# Nanobody variants against a muconolactone isomerase domain-containing protein

The target is a bacterial muconolactone isomerase domain-containing protein.

Target sequence: MKFLVLWELELARLSVEVVHAVMRMPEYAKKLTDQGKLEKRYHVVGKHGGAWIYDVSSNEELERMLAMAPVYNYSHYEVYPLAEMETPTEIVQPPEGTAQAEQHGE

Starting nanobody, numbered sequentially along the chain: EVQLVESGGGLVQPGRSLTLSCAASGFSVSTWAVGWYRQAPGKQRELVAAILGGRTAYADSVKGRFTISRDNAKNSIYLQMNSLRPEDTALYYCAAVDVFGNSDEGYWGQGTQVTVSS

Predicted starting complex, target first:
């Protein structure tokens, strides 16, 4: 299950604890990427935060992954579940003289 | 390649001042979270001063005595340390993290020793 997670630091409360949490984010991201839980990371231009795509097995797993982030208690989070777009089956015309449809009478 | 090179450490008497420098290459200090950590023998590394988003933060133990700054033209970070005390004795490290997410790791310098003693 894929989730788009938008997160942004609340800079009005900057402290050495917040910056230390930021310094630990690469280790957190690498761990989740190696486990296949974090598919892609983007920085959001003009913000101190990211657009991260998680790939996890459940809502509960996502909550645990977000809560493990060093910046979790210093950030605002927005979560958007993602679904694959289905490509329409392109059957403009069946192959000419398709006997398979006639042969599949059960 | 990202590199951080510290300089300016040394032996000084209590009450004196030092300025530490950190020359950065391979990234812009204006867009990263940057800071100074220190580690005394037998102690854990602690973040004592940092810059993020045009804001500064300091550990309580150094507030009013230490000042972090950056020079974007020289791509460098500084730590002005005033009224030094024996408990400030430590190996001081410059550290940086790419807030743009282009790197999977934080970067650390090799450290510069500061020793405050009579």
């Amino acid at each position: 299950m894929k989730f788009l997670v938008l997160w942004e630091l609340e800079l009005a409360r900057l402290s050495v604890e917040v910056v230390h949490a930021v310094m630990r984010m690469p280790e957190y991201a690498k761990k989740l990427t190696d486990q296949g839980k974090l598919e892609k990371r983007y920085h959001v231009v003009g913000k101190h935060g990211g657009a991260w795509i998680y790939d996890v097995s459940s809502n509960e797993e996502l909550e645990r992954m977000l809560a493990m982030a060093p910046v979790y208690n210093y950030s605002h989070y927005e979560v958007y579940p993602l679904a694959e777009m289905e490509t329409p089956t392109e059957i403009v015309q069946p192959p000419e003289g398709t006997a398979q449809a006639e042969q599949h009478g059960e | 390649e990202v590199q951080l090179v510290e300089s300016g450490g040394g032996l000084v008497q209590p009450g004196r001042s030092l300025t530490l420098s950190c020359a950065a290459s391979g990234f812009s200090v204006s867009t990263w979270a940057v800071g100074w950590y220190r580690q005394a023998p037998g102690k854990q590394r602690e973040l004592v001063a940092a810059i993020l988003g045009g804001r500064t933060a300091y550990a309580d133990s150094v507030k009013g005595r230490f000042t972090i700054s950056r020079d974007n033209a020289k791509n460098s970070i500084y730590l002005q340390m005033n009224s030094l005390r024996p408990e400030d004795t430590a190996l001081y490290y410059c550290a940086a993290v790419d807030v743009f997410g282009n790197s999977d790791e934080g970067y650390w310098g090799q450290g510069t020793q500061v020793t405050v003693s009579s």

None of these binders has been made or tested, so every structure and binding effect here is a computed prediction.

## 1. G53→A/R55→K/A57→L

G53→A/R55→K/A57→L, all in CDR2, is a predicted improvement on the starting design. The added methyl group of A53 rests against target L11 and H48, which glycine only grazes. K55 trades arginine's packing on target L11 and L14 for a hydrogen bond to the L11 backbone, while L57 keeps target L14 and S15 but loses V16. No single substitution can take the credit, and all three enter the baseline, the best design so far.

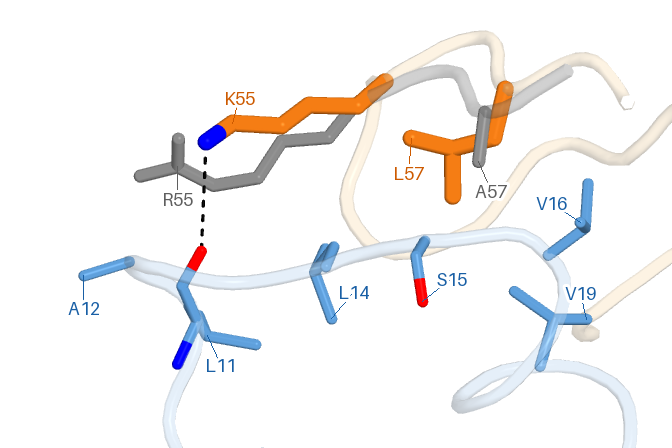
A57→L and R55→K beside target L11, L14, S15 and V16, with old side chains gray, new ones orange and target residues blue. Here and below, any dashes link polar atoms that lie close in one sampled model; the description keeps to bonds found in a majority of the models.

## 2. L57→A/V97→A

With L57→A/V97→A, predicted affinity stays about level. Binder A57 regains contact with target V16, and in CDR3, A97 still reaches the target's helical residues M23 and P26. The smaller side chains cover much the same surface, which may explain why trimming them matters little. The baseline is unchanged.

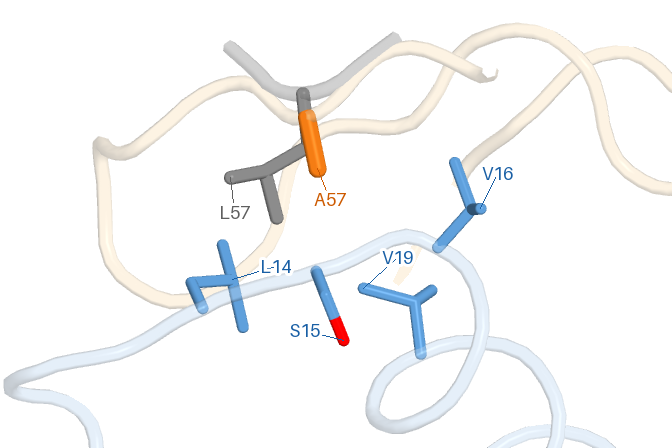
L57→A beside target L14, S15, V16 and V19.

## 3. G35→L/S103→N/D104→P

Introduced into the baseline, G35→L/S103→N/D104→P produces a large loss in predicted binding. Binder D104 forms a salt bridge with target R41, whereas the uncharged proline lies against target E27 and K30. N103 remains peripheral, and L35 in CDR1 adds packing on target M23. The lost charge pair is a plausible cause, though proline may also distort the loop. The variant is set aside.

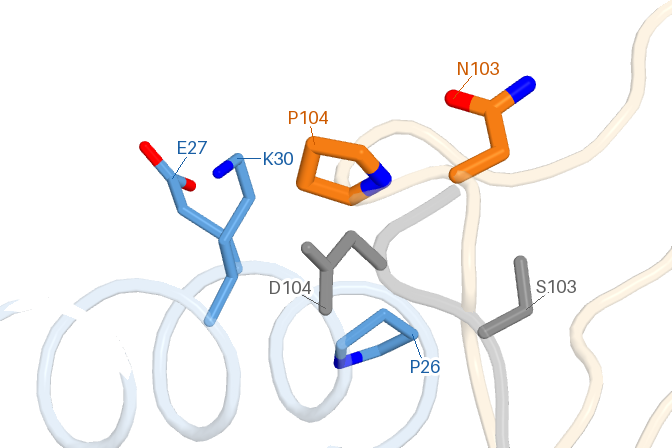
D104→P and S103→N near target P26, E27 and K30, with the old binder overlaid on the new pose.

## 4. A53→R/V97→Y

A53→R/V97→Y is a large predicted regression from the baseline and is not kept. Binder R53 hydrogen-bonds to target H43 and H48 but leaves L11, and Y97 spreads beyond target M23 and P26 to V22 and M25. Meanwhile, binder F100 loses its backbone hydrogen bond to target H43 and its packing on H48. The bulky newcomers may win their contacts at the expense of the surrounding fit.

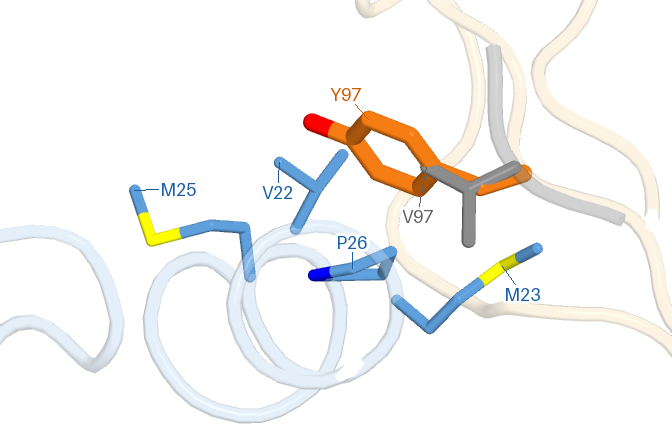
V97→Y beside target V22, M23, M25 and P26.

## 5. L57→A/F100→G

With L57→A/F100→G, predicted affinity goes up. The binder gives up the ring that lies against target H43 and H48, and the G100 backbone hydrogen-bonds to target W52 and the H43 backbone. Neighbouring V99 now reaches target W7 and L9, while A57 recovers target V16. Removing the ring probably lets CDR3 settle closer to the target's strands. Both substitutions join the baseline.

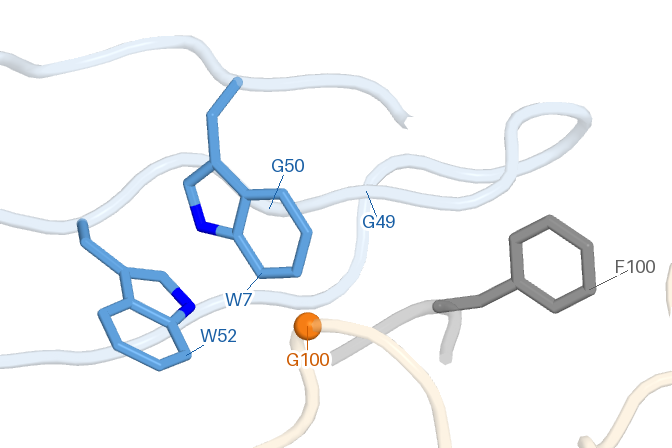
F100→G near target W7, G49, G50 and W52, with the old binder overlaid on the new pose.

## 6. V97→A

On its own, V97→A produces essentially no change in predicted binding. Alanine keeps target M23 but loses P26, and binder V99 slips away from target W7. Valine stays in the baseline. Read alongside variant 2, this suggests that L57→A is also nearly neutral, pointing indirectly to F100→G as the useful part of variant 5.

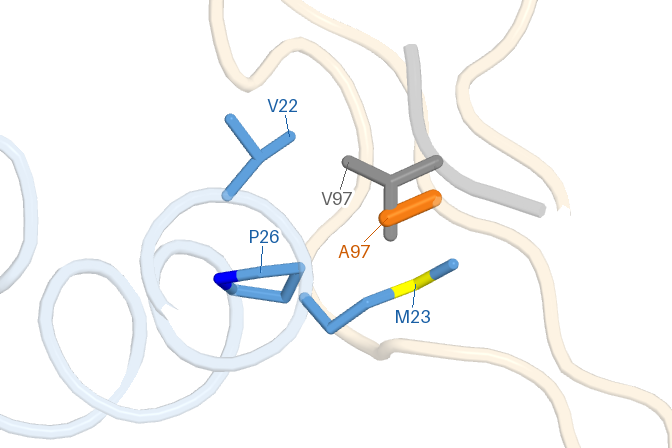
V97→A beside target V22, M23 and P26.

## 7. G35→L/K55→I/G101→W

G35→L/K55→I/G101→W is a severe predicted regression and is dropped. In the baseline, binder K55 rests on target L14, G35 grazes target M23, and G101 skims target R41, H43 and W52. The variant cannot be placed reliably on the target, so its contacts offer no explanation. Crowding where large side chains replace glycines is only a possibility.

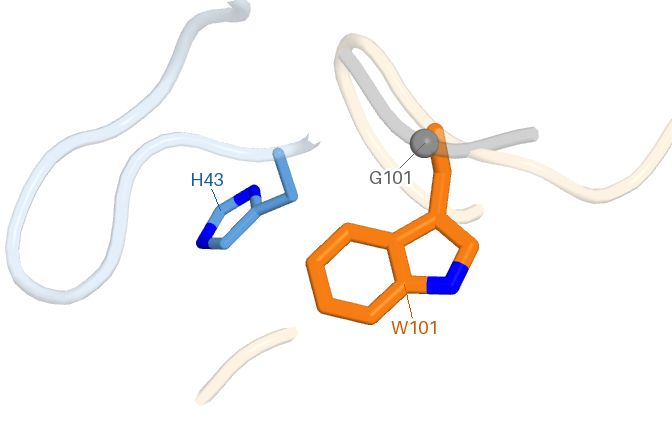
G101→W near target H43.

## 8. K55→R/N102→T

For K55→R/N102→T, computed affinity is about flat. Binder R55 hydrogen-bonds to the backbone of target L11 in place of lysine's packing on L14. T102 still lies against target R41 and hydrogen-bonds to it, now through its own backbone. These conservative substitutions seem to exchange interactions of similar worth, and the baseline stands.

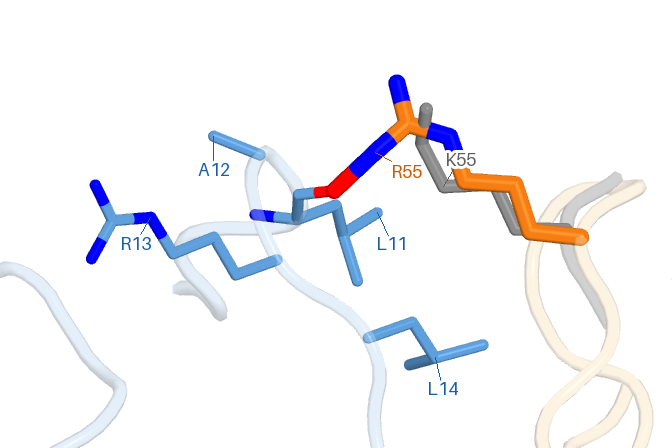
K55→R beside target L11, A12, R13 and L14.

## 9. N102→M

Placed in the baseline, N102→M produces no net change in predicted binding. Methionine leaves target R41 to lie against Y42 and H43, while the backbone of binder G101 picks up a hydrogen bond to R41. These gains may offset the backbone hydrogen bonds to target H43 that binder V99 and G100 lose. Asparagine is retained.

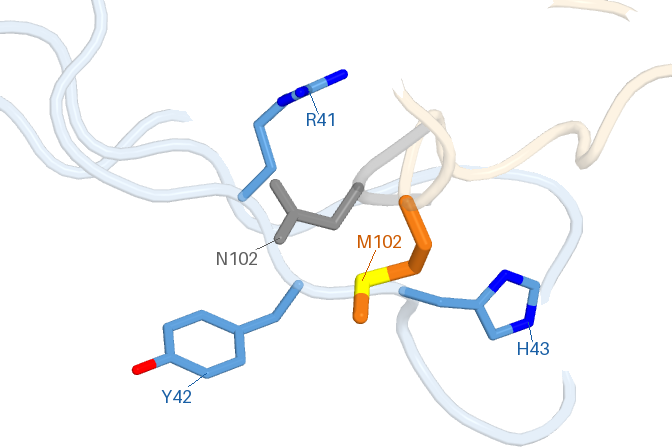
N102→M beside target R41, Y42 and H43.

## 10. G106→P

G106→P is a predicted improvement on the baseline and is carried forward. Near the end of CDR3, glycine only brushes target P26, whereas the proline ring sits against both M23 and P26. Proline offers nonpolar surface to this helix and restricts its own backbone, and either could help. Elsewhere, binder L52 gains target L9 and K55 gains target A12 and R13, while the binder's framework residue Y37 loses its hydrogen bond to target H20.

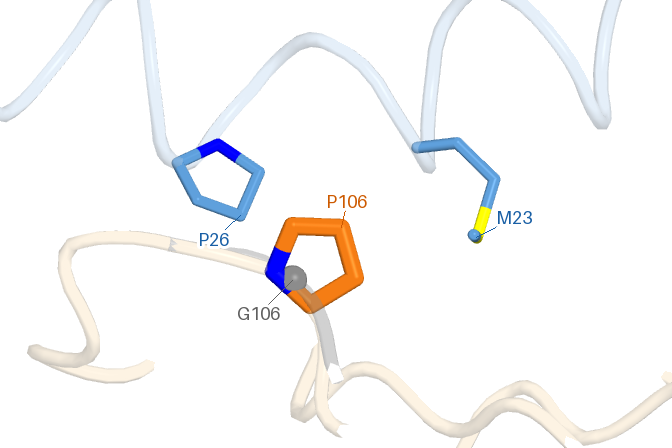
G106→P beside target M23 and P26.

## 11. K55→G/V99→E/G100→F

With K55→G/V99→E/G100→F, predicted affinity falls sharply. Binder G55 cannot replace lysine's packing along target L11, A12 and R13. E99 loses valine's contacts with target W7 and L9, nonpolar partners poorly suited to a carboxylate. F100 touches target H43 but gives up the backbone hydrogen bond to W52. Any of these losses could contribute, and the baseline is kept.

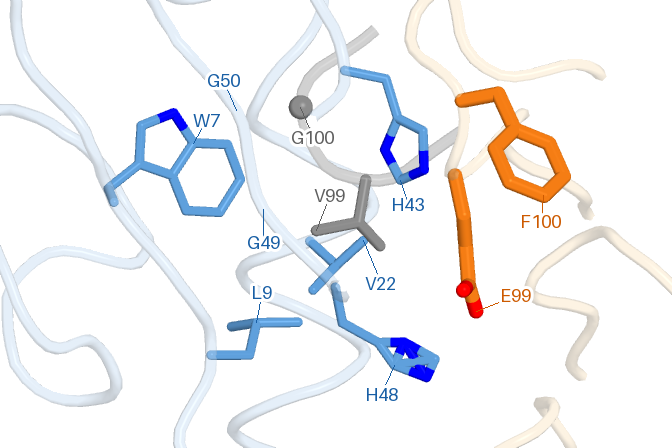
V99→E and G100→F near target W7, L9, H43 and H48.

## 12. A53→G/E105→K

Introducing A53→G/E105→K leaves predicted binding about the same. Before and after, binder position 53 only grazes target H48, and position 105 only grazes target P26. Such marginal contact may explain why even a charge reversal is tolerated. Neither substitution is adopted.

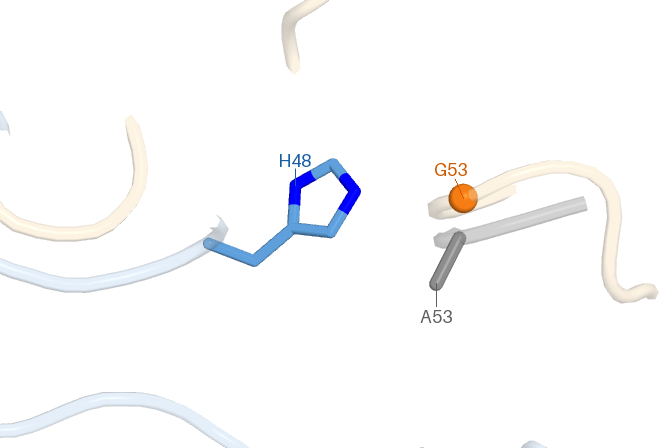
A53→G near target H48.

## 13. N102→Q/P106→E

N102→Q/P106→E is a predicted regression from the baseline. Binder Q102 rests against target R41 without asparagine's backbone hydrogen bond, and E106 keeps target M23 but loses P26. Since position 102 tolerates other residues in variants 8 and 9, replacing proline with a flexible, charged residue is the likelier cause. The baseline stands.

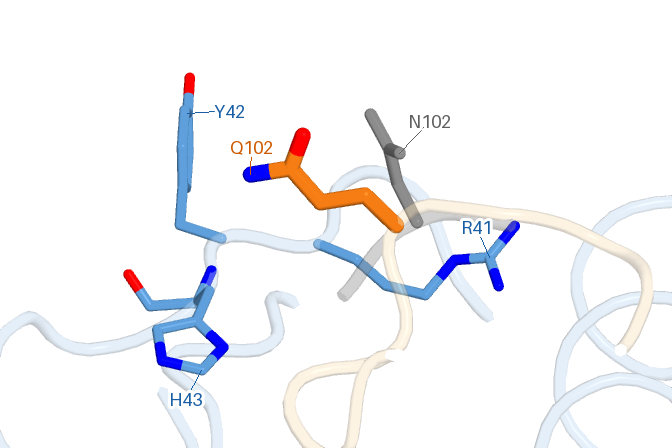
N102→Q beside target R41, Y42 and H43.

## 14. A57→L/G100→S/D104→M

For A57→L/G100→S/D104→M, computed affinity drops steeply. Binder L57 keeps target S15 but loses L14, and S100 exchanges the backbone hydrogen bond to target W52 for packing on H43. Neutral M104 loses both the salt bridge to target R41 and the contact with K30. Losing these polar anchors together may account for the size of the drop. Nothing is carried forward.

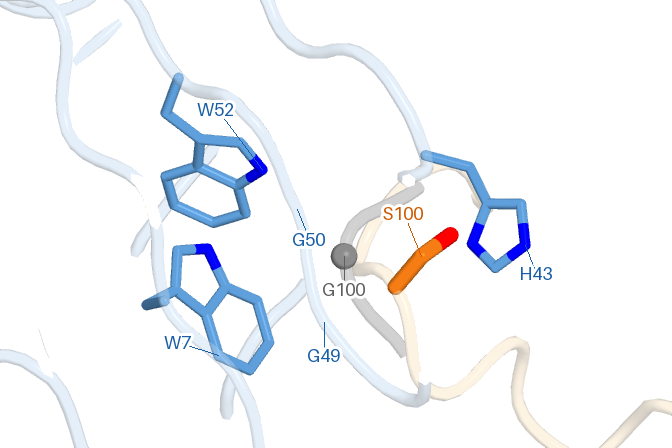
G100→S near target W7, H43, G49, G50 and W52.

## 15. D98→P/G100→D

Introduced into the baseline, D98→P/G100→D produces a loss in predicted binding. Binder D98 hydrogen-bonds to target H43, whereas proline makes no lasting contact. D100 supplies its own hydrogen bond to H43 and touches target G49, but loses the backbone bond to target W52. Binder L52 also leaves target L9, L11 and H48. Moving the carboxylate along the loop apparently fails to preserve the fit, and the variant is discarded.

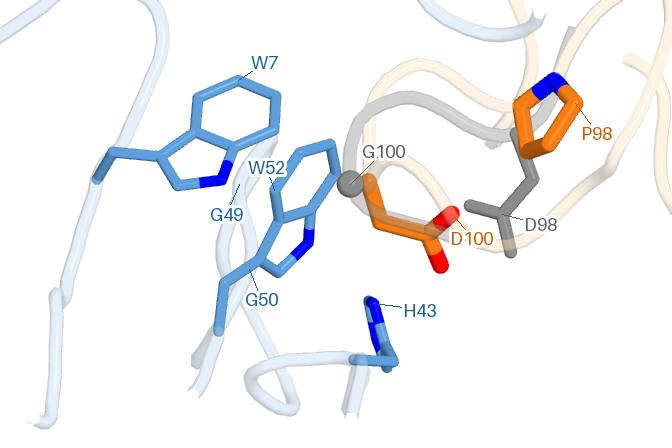
G100→D and D98→P near target W7, H43, G49 and W52.

## 16. A57→V/G100→S/N102→F

A57→V/G100→S/N102→F is a large predicted regression and is not kept. Binder V57 shifts from target L14 toward V16 and V19, and F102 loses the backbone hydrogen bond to target R41. Binder L52 also comes away from target L11 and H48. Here S100 retains the backbone bond to target W52, so that bond alone does not appear sufficient.

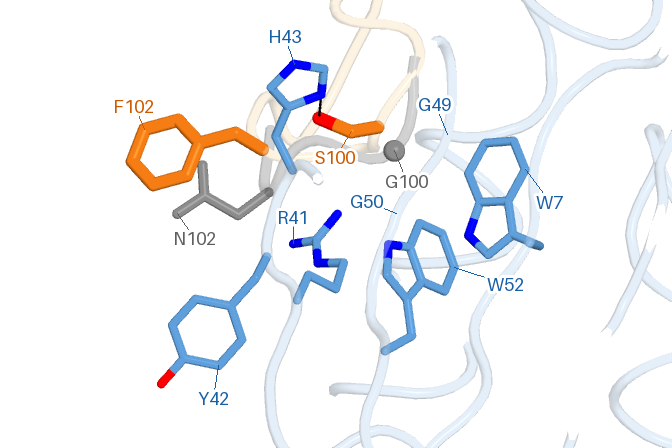
G100→S and N102→F near target R41, Y42, H43 and W52.

## 17. T56→P/G100→F/E105→F

With T56→P/G100→F/E105→F, predicted affinity goes down. Binder positions 56 and 105 stay at the fringe, near target L14 and P26 respectively. F100 again lies against target H43 and loses the backbone hydrogen bond to W52. That makes the ring the leading suspect, although proline could also alter CDR2. The baseline is unchanged.

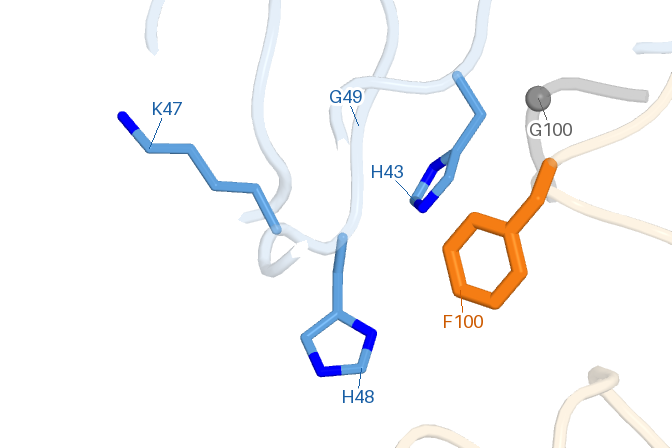
G100→F near target H43, K47, H48 and G49, with the old binder overlaid on the new pose.

## 18. V99→M/D104→E

Introducing V99→M/D104→E produces a loss in predicted binding. Binder M99 keeps target W7, L9 and H48 and adds V22, but loses the backbone hydrogen bond to H43. E104 preserves the negative charge yet holds neither target R41 nor K30, suggesting that the salt bridge depends on side-chain length too. Either substitution could be responsible, and neither is kept.

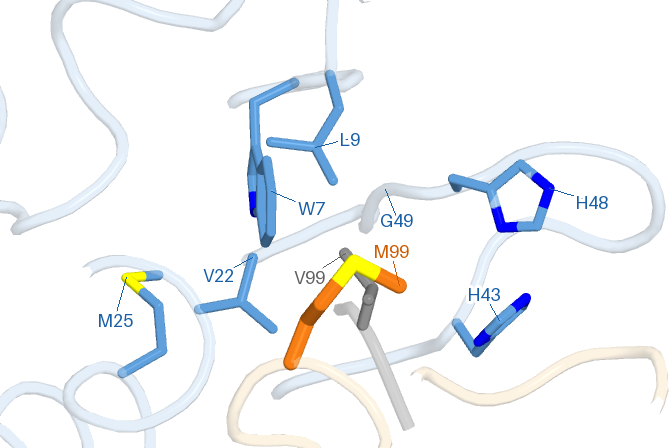
V99→M near target W7, L9, V22, H43 and H48.

## What this target wants from a binder

The best design overall is variant 10, which carries G53→A/R55→K/F100→G/G106→P relative to the start. It is predicted to bind far better than the starting nanobody, and its interface is modelled with confidence.

Final sequence: EVQLVESGGGLVQPGRSLTLSCAASGFSVSTWAVGWYRQAPGKQRELVAAILAGKTAYADSVKGRFTISRDNAKNSIYLQMNSLRPEDTALYYCAAVDVGGNSDEPYWGQGTQVTVSS

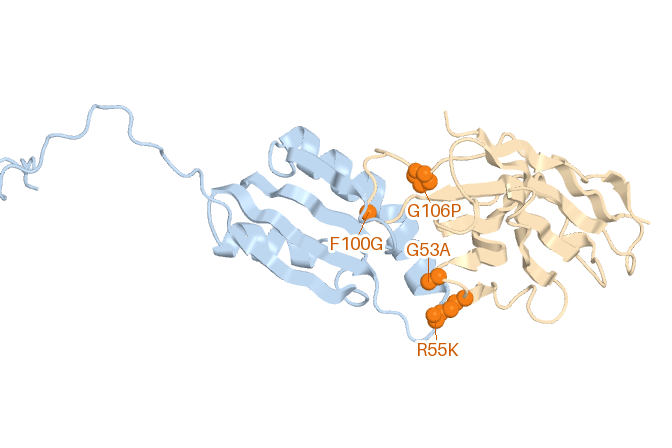
The whole final complex, with the target pale blue, the binder pale orange and side chains that differ from the start as orange spheres.

The predictions favor a CDR3 that fits closely against the target's strands. Binder D98 hydrogen-bonds to target H43, nonpolar V99 covers target W7 and L9, and G100 offers its backbone to target W52. Binder D104 supplies a short acidic side chain for target R41, supported by backbone hydrogen bonds from binder N102 and S103.

Along the target's helix, they favor nonpolar surface. Binder P106, the only substitution to give a gain in isolation, meets target M23 and P26. Binder Y37, W108 and a small residue at 97 also meet M23, while binder L47 and A50 cover target V19. For the target loop from L11 to S15, the favored binder partners are L52, lysine or arginine at 55, and a compact A57.

The predictions argue against adding a side chain at binder position 100, replacing D98, D104 or P106, putting charge at 99, or adding bulk at 35, 53, 97 or 101. These cautions come from combined substitutions, so individual blame remains uncertain. Overall, they favor preserving the close fit of CDR3 over gaining contacts with larger side chains.